# Nanobody variants against ribosomal protein L7ae

The target was the 50S ribosomal protein L7ae from Bacillota.

Target sequence: MFLEEVKNGAPTVVGVKQTQKALVKETARGVIVAMDASDHITGPVRALCGIHQVPVETVPTMQELGKACGIHVGAAVAAVLETR

Starting nanobody, numbered sequentially rather than by an antibody scheme: EVQLVESGGGLVQPGGSLRLSCAASGRNLSTYAMAWYRQAPGKGRELVAGITIDGYTTYADSVKGRFTISRDNAKNTLYLQMNSLRPEDTAVYYCAAIRPYSPGFRGKRRAPIDYWGQGTLVTVSS

In silico complex, binder last:
């Protein structure tokens, strides 16, 4: 669901730093995590989602997430932002 | 299993300070993200402050600048320093632990909080 919103142009940030910033600022309404990304990289983001009670969705690969976000590289995580 | 026990609550005047502690047993807190939540009478439980394994902290807007979350991994204890207390801070305060590497986290969600303490009451009143 969040992946389809991202493909359709929903406001999105990409990467660990930008996702953590959005979570702390409470501007993230959902987070997408790639299943083939290292748990070492994604674990802190998932924990922060737990703290802020933000839904997490997964996609199979970093390549798929990067492509959905419109970038030429893989992405380990992305955040879908509040639009209101 | 992780058991969490909060302490340090009590009655305090507006403008006063309290320090809450959350002592853990069973497992080392250094492998968990930790948070303080509170529940005022007639309201839902709300986030107060959180700290990740990597030391990232987050605060509810209503407590920023007044409250500080910290942990002491050697003592297996989470703290909440509460300064400039207001009557609106009156609530039962809960310690919570969150696993960052849970298998059940990777596709379907149960509640993201793995362990809760029993709570400690803070009353701010003149």
């Amino acid at each position: 669901m969040f992946l389809e919103e991202v493909k359709n142009g929903a406001p999105t940030v990409v990467g660990v730093k930008q996702t953590q910033k959005a979570l702390v600022k409470e501007t993230a309404r959902g987070v997408i995590v790639a299943m083939d990304a290292s748990d070492h990289i994604t674990g802190p983001v998932r924990a922060l989602c737990g703290i802020h009670q933000v839904p997490v969705e997964t996609v199979p690969t970093m390549q798929e997430l990067g492509k959905a976000c419109g970038i030429h590289v893989g992405a380990a995580v992305a955040a879908v932002l509040e639009t209101r | 299993e992780v058991q969490l026990v909060e302490s340090g609550g009590g009655l305090v005047q507006p403008g006063g300070s309290l320090r809450l502690s959350c002592a853990a047993s069973g497992r080392n807190l250094s492998t968990y993200a930790m948070a303080w939540y509170r529940q005022a009478p007639g309201k839902g439980r709300e986030l107060v402050a959180g700290i990740t394994i990597d030391g990232y902290t987050t605060y509810a807007d209503s407590v920023k600048g007044r409250f500080t979350i910290s942990r002491d991994n050697a003592k297996n204890t989470l703290y909440l320093q509460m300064n400039s207390l207001r009557p609106e801070d009156t609530a039962v305060y809960y310690c919570a632990a969150i696993r960052p590497y849970s298998p059940g986290f990777r596709g379907k969600r149960r509640a993201p909080i793995d362990y809760w303490g029993q709570g400690t009451l803070v009353t701010v009143s003149s």

All structures and binding effects were predicted by computation, and none was measured.

## 1. Tyr101Trp/Lys108Thr

Both mutations lay in the binder's CDR3, where Tyr101 rested against target Asp39 and Gly43 and Lys108 had no stable partner. The variant was predicted to bind better than the start and became the running best.

Trp101 lay against target Arg46 and hydrogen-bonded to it through the binder backbone, while Thr108 met target Phe2 and hydrogen-bonded to Glu57. Binder Phe105 and Ala111 gained contacts with target Thr58 and Gln53, respectively, although binder Tyr56 lost its packing against target Gln20. A better-seated CDR3 probably explained the gain, which could not be assigned to either mutation alone.

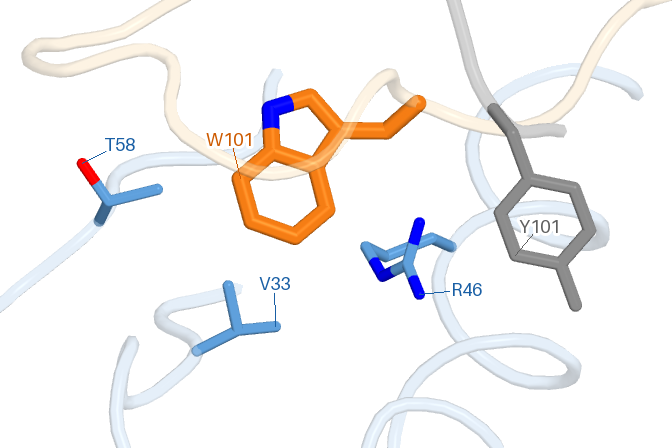
Tyr101Trp is shown with the old side chain in gray, the new one in orange, and target Val33, Arg46 and Thr58 in blue. Dashes in these pictures mark polar contacts in a single prediction; some don't hold up in repeat predictions, and the text doesn't count them.

## 2. Ala35Leu

Ala35 in CDR1 made only marginal contact with target Ile51. With leucine there, the nanobody was predicted to bind far worse than the running best. No reliable complex was obtained, but the space beside target Ile51 may have been too small for a branched side chain.

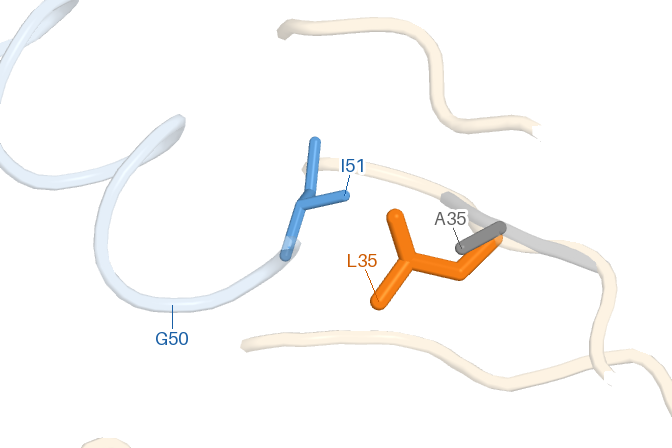
Ala35Leu is shown with target Gly50 and Ile51.

## 3. Gly50Gln/Trp101Met

Binder Gly50 in CDR2 grazed target Ile51, and Trp101 in CDR3 engaged target Arg46. This variant was predicted to bind far worse and could not be placed on the target with confidence. Glutamine may have crowded target Ile51 with a polar group, although a contribution from Met101 could not be excluded.

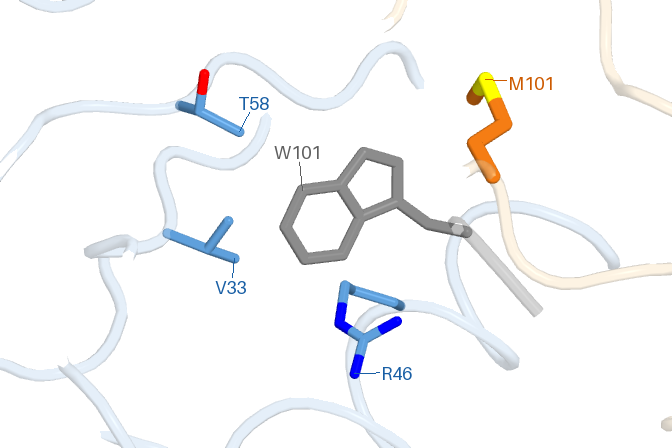
Trp101Met is shown with target Val33, Arg46 and Thr58.

## 4. Thr58Leu/Arg106Leu

Binder Thr58 in CDR2 touched target Leu48 and His52 and hydrogen-bonded to the histidine, whereas Arg106 in CDR3 only brushed target Thr58. The double mutant was predicted to bind far worse, with no dependable binding mode. Leucine lacks threonine's hydroxyl and needs more room, which offered one explanation, but the effect of removing the arginine was not separated from it.

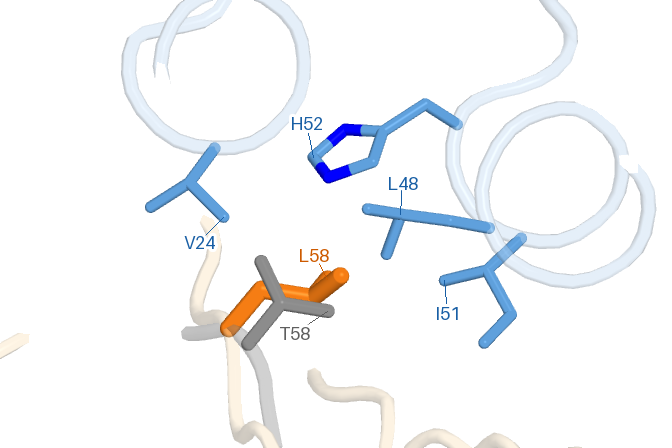
Binder Thr58Leu is shown with target Val24, Leu48, Ile51 and His52.

## 5. Ala33Met/Gly107Arg

Ala33 in CDR1 sat against target Ile51, and Gly107 in CDR3 shared a main-chain hydrogen bond with target Thr58. The variant was predicted to bind worse and was not kept.

Met33 retained target Ile51 and reached Ala47, and binder Tyr37 and Trp101 also gained contacts. However, the backbone of Arg107 paired with target Val56 instead of Thr58, binder Phe105 lost its hold on that threonine, and binder Tyr56 left target Val24. Disturbed pairing between CDR3 and the target strand may have outweighed the added contacts.

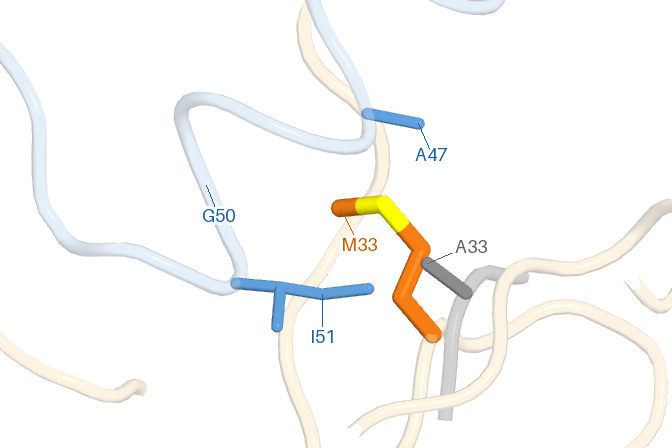
Ala33Met is shown with target Ala47, Gly50 and Ile51.

## 6. Thr58Lys/Gly104Ala

These mutations replaced binder Thr58, the CDR2 partner of target Leu48 and His52, and Gly104, a CDR3 residue in faint contact with target Met35. The resulting nanobody was predicted to bind worse, and its position on the target was uncertain. A long, charged lysine was probably a poor substitute for threonine beside His52, though alanine could also have restricted the CDR3 backbone.

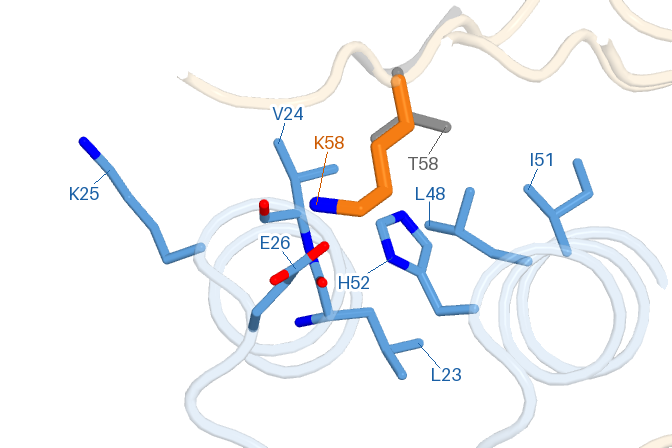
Binder Thr58Lys is shown with target residues including Val24, Glu26, Leu48 and His52.

## 7. Arg109Leu/Ile113Gly

Within CDR3, Arg109 paired backbone to backbone with target Val56, and Ile113 lightly touched target Gln53. Once both were replaced, the nanobody was predicted to bind far worse, and no trustworthy complex emerged. The earlier contacts did not readily explain so large a loss, since leucine can form the same backbone bond. Either original side chain may have supported the loop's shape.

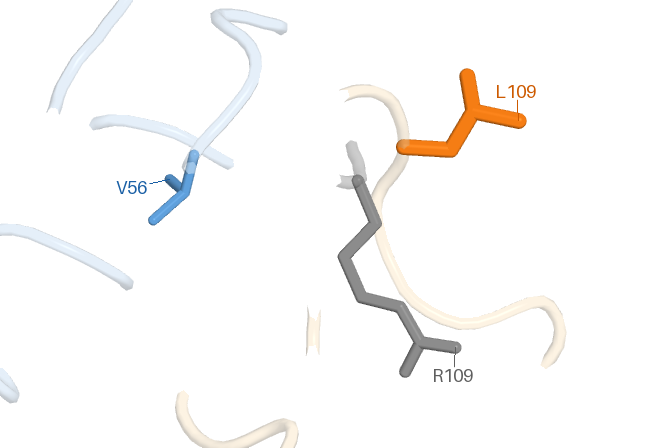
Arg109Leu is shown with target Val56.

## 8. Trp101Leu

Trp101 in CDR3 leaned on target Arg46 and bonded to it through the binder main chain. The leucine variant was predicted to bind far better and became the running best.

Leu101 kept the hydrogen bond but packed against target Val56, while neighboring Pro100 settled onto target Arg46 and Ala47. The smaller aliphatic side chain probably suited the valine and let the loop fit more closely against the target helix.

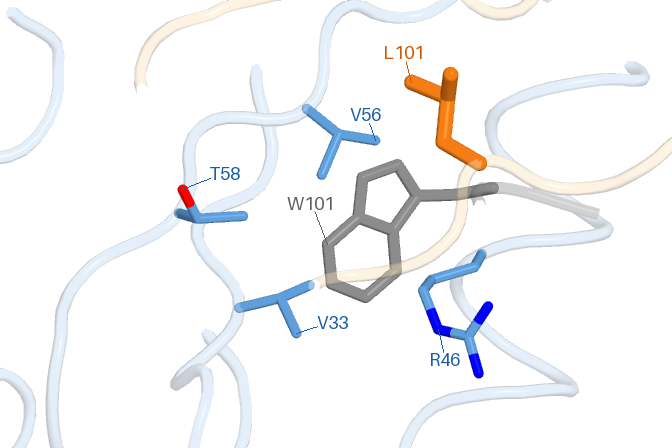
Trp101Leu is shown with target Val33, Arg46, Val56 and Thr58.

## 9. Pro103Gln

Pro103 in CDR3 lay against target Arg46. With glutamine, the nanobody was predicted to bind about as well as the running best, so proline stayed.

Gln103 touched target Val33 and hydrogen-bonded to Thr42 and the backbones of Ala34, Met35 and Ala37. Binder Tyr56 also regained target Gln20. The new bonds may merely have repaid the cost of taking an amide out of water and losing proline's rigidity.

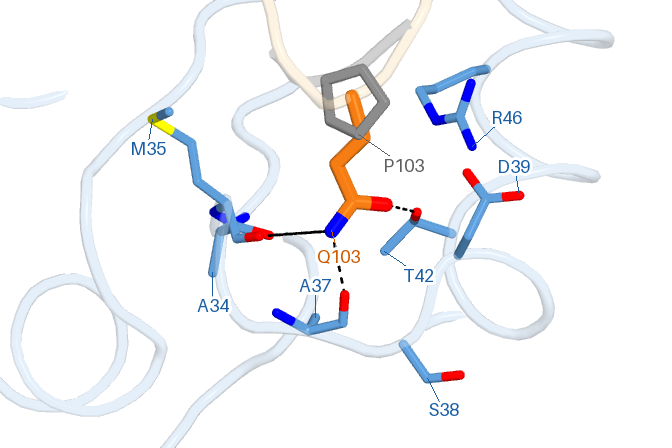
Pro103Gln is shown with target residues including Ala34, Met35, Ala37, Thr42 and Arg46.

## 10. Ile51Val/Tyr56Leu

In CDR2, binder Ile51 scarcely contacted the target's own Ile51, while Tyr56 rested on target Val24 and Leu48. This variant was predicted to bind better, and both mutations were carried forward.

Val51 remained peripheral, and Leu56 kept only the contact with target Leu48. A compact hydrophobic residue may have matched that helix surface better than tyrosine, but the contacts alone neither explained the gain nor identified its source.

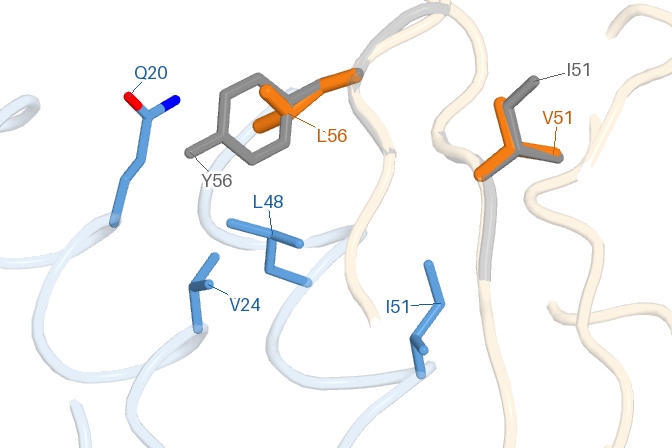
Binder Ile51Val/Tyr56Leu is shown with target Gln20, Val24, Leu48 and Ile51.

## 11. Gly50Val/Arg110Trp

Binder Gly50 in CDR2 lay just within reach of target Ile51. Arg110 in CDR3 contacted target Gln53 and hydrogen-bonded to its backbone. The variant was predicted to bind far worse and yielded no credible arrangement of the two proteins. Valine may have taken space needed by target Ile51, and tryptophan may have failed to replace arginine's polar contact.

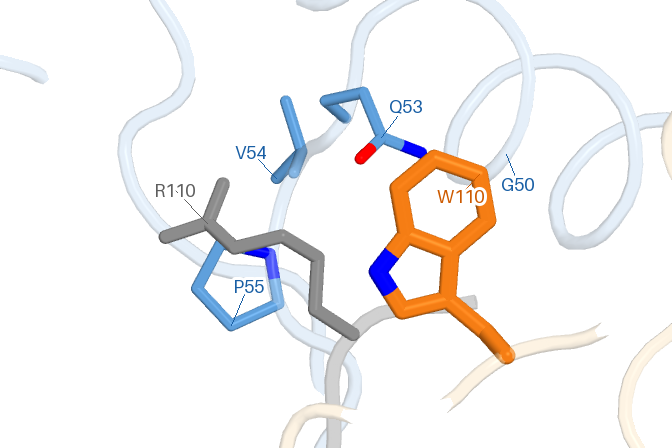
Arg110Trp is shown with target Gly50, Gln53, Val54 and Pro55.

## 12. Ile53Asp/Tyr59Met

Both CDR2 positions were peripheral: Ile53 had no persistent target contact, and Tyr59 only skimmed target Val24. The double mutant was predicted to bind better and became the running best.

Asp53 lightly touched target Ala47, Met59 stayed at the margin of Val24, and binder Thr58 gained packing against target Ile51. Since neither new side chain made a substantial contact, the benefit may have come indirectly from a small adjustment of CDR2.

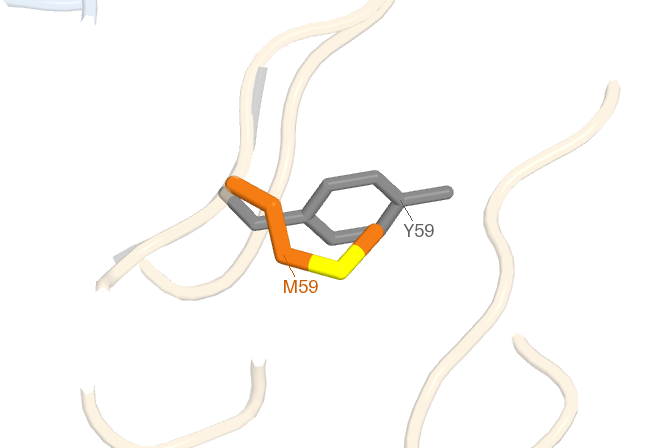
Tyr59Met is shown, with no target residue near enough to be drawn.

## 13. Val51Ile/Phe105Gly

Binder Val51 in CDR2, which hardly touched target Ile51, reverted to isoleucine. Glycine replaced Phe105 in CDR3, which lay across target Val56 and Thr58 and made a backbone hydrogen bond to the latter. The variant was predicted to bind worse.

Position 51 stayed marginal, and Gly105 kept the hydrogen bond but not the packing. Binder Gly107 also lost its main-chain bond to target Thr58, and Thr108 its packing against target Glu57. This pattern suggested that the phenyl ring helped hold CDR3 along the strand, although its removal was not tested alone.

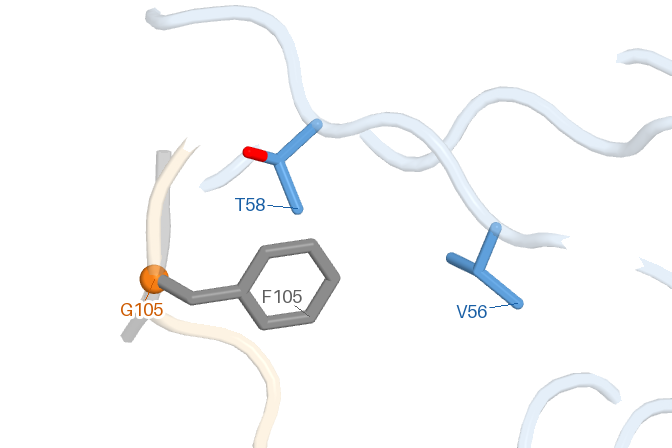
Phe105Gly is shown with target Val56 and Thr58.

## 14. Asp53Glu/Pro103Gln

Asp53 in CDR2 grazed target Ala47, and Pro103 in CDR3 sat on target Arg46. This variant was predicted to bind about the same as the running best, which was retained.

Glu53 remained at the fringe. Gln103 contacted target Val33 and hydrogen-bonded to Asp39, Thr42, Arg46 and the backbones of Met35 and Ala37. As in variant 9, extra polar contacts brought no clear benefit, perhaps because they only replaced bonds to water.

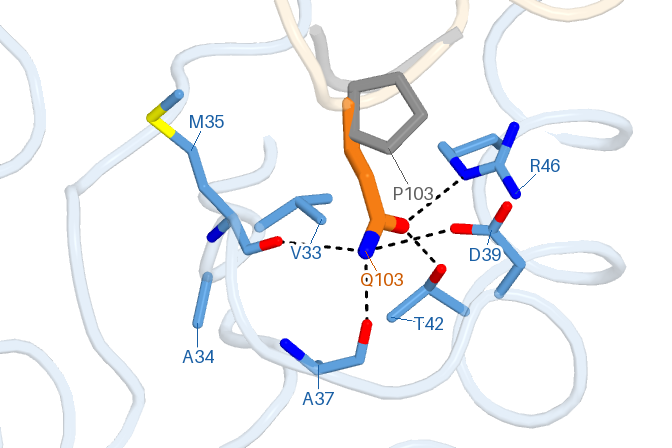
Pro103Gln is shown with target residues including Val33, Met35, Ala37, Asp39, Thr42 and Arg46.

## 15. Gly50His

Binder Gly50, the CDR2 residue in slight contact with target Ile51, was mutated alone. With histidine, the nanobody was predicted to bind far worse, and no well-defined complex was found. Together with variants 3 and 11, this suggested that the absence of a side chain left necessary room for target Ile51.

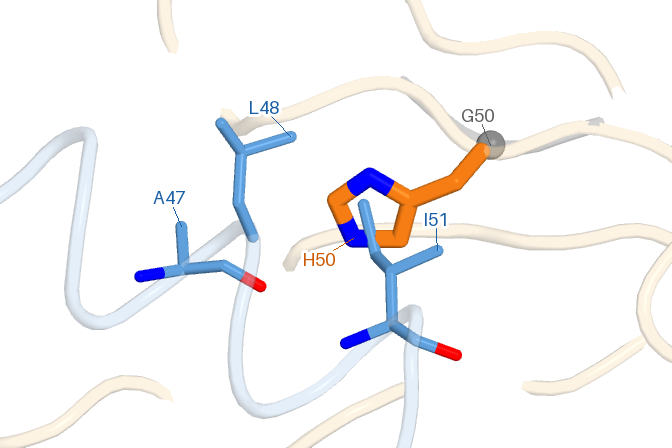
Binder Gly50His is shown with target Ala47, Leu48 and Ile51.

## 16. Thr58Tyr

Binder Thr58 in CDR2 fitted against target Leu48, Ile51 and His52 and hydrogen-bonded to His52. The tyrosine variant was predicted to bind worse.

Tyr58 touched target Val24 and His52 and bonded to Glu26, but gave up the His52 hydrogen bond and the packing against Leu48 and Ile51. Binder Pro100 also lost target Arg46. Consistent with variants 4 and 6, this site appeared to prefer a small residue able to bond to the histidine.

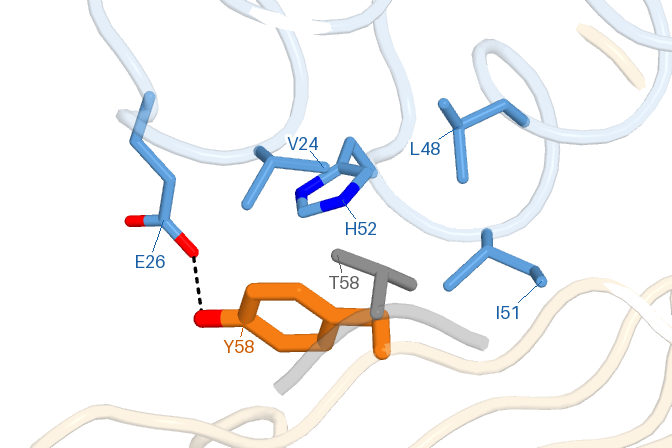
Binder Thr58Tyr is shown with target Val24, Glu26, Leu48, Ile51 and His52.

## Final design and predicted preferences

Variant 12 was the best overall and was predicted to bind far better than the start, with a confidently modelled interface. It carried Ile51Val/Ile53Asp/Tyr56Leu/Tyr59Met/Tyr101Leu/Lys108Thr.

Final sequence: EVQLVESGGGLVQPGGSLRLSCAASGRNLSTYAMAWYRQAPGKGRELVAGVTDDGLTTMADSVKGRFTISRDNAKNTLYLQMNSLRPEDTAVYYCAAIRPLSPGFRGTRRAPIDYWGQGTLVTVSS

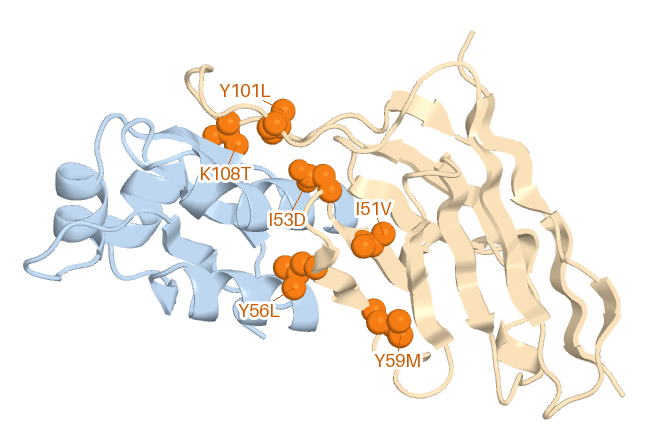
The final complex is shown with the target in pale blue, the binder in pale orange and the side chains that differ from the start as orange spheres.

The predictions favored a close, largely hydrophobic fit around the target helix bearing Leu48, Ile51 and His52. Binder Ala33, Leu47, Thr58 and Ile98 surrounded target Ile51, Tyr37 bonded to its backbone, and Thr52 and Leu56 covered target Leu48. Small binder residues were preferred here: alanine at 35, glycine at 50 and a hydrogen-bonding threonine at 58.

In CDR3, the predictions favored leucine over tryptophan at 101, beside target Val56, and a loop held along the target strand from Val56 to Thr58. That arrangement involved the aromatic ring of Phe105, the backbones of Gly107 and Arg109, and a small polar Thr108 at target Glu57, while Arg110 and Ala111 bonded to nearby target Gln53.

The predictions disfavored added bulk at binder positions 35, 50 and 58, as well as variants that loosened the strand pairing. Extra hydrogen bonds from position 103 gave no predicted advantage.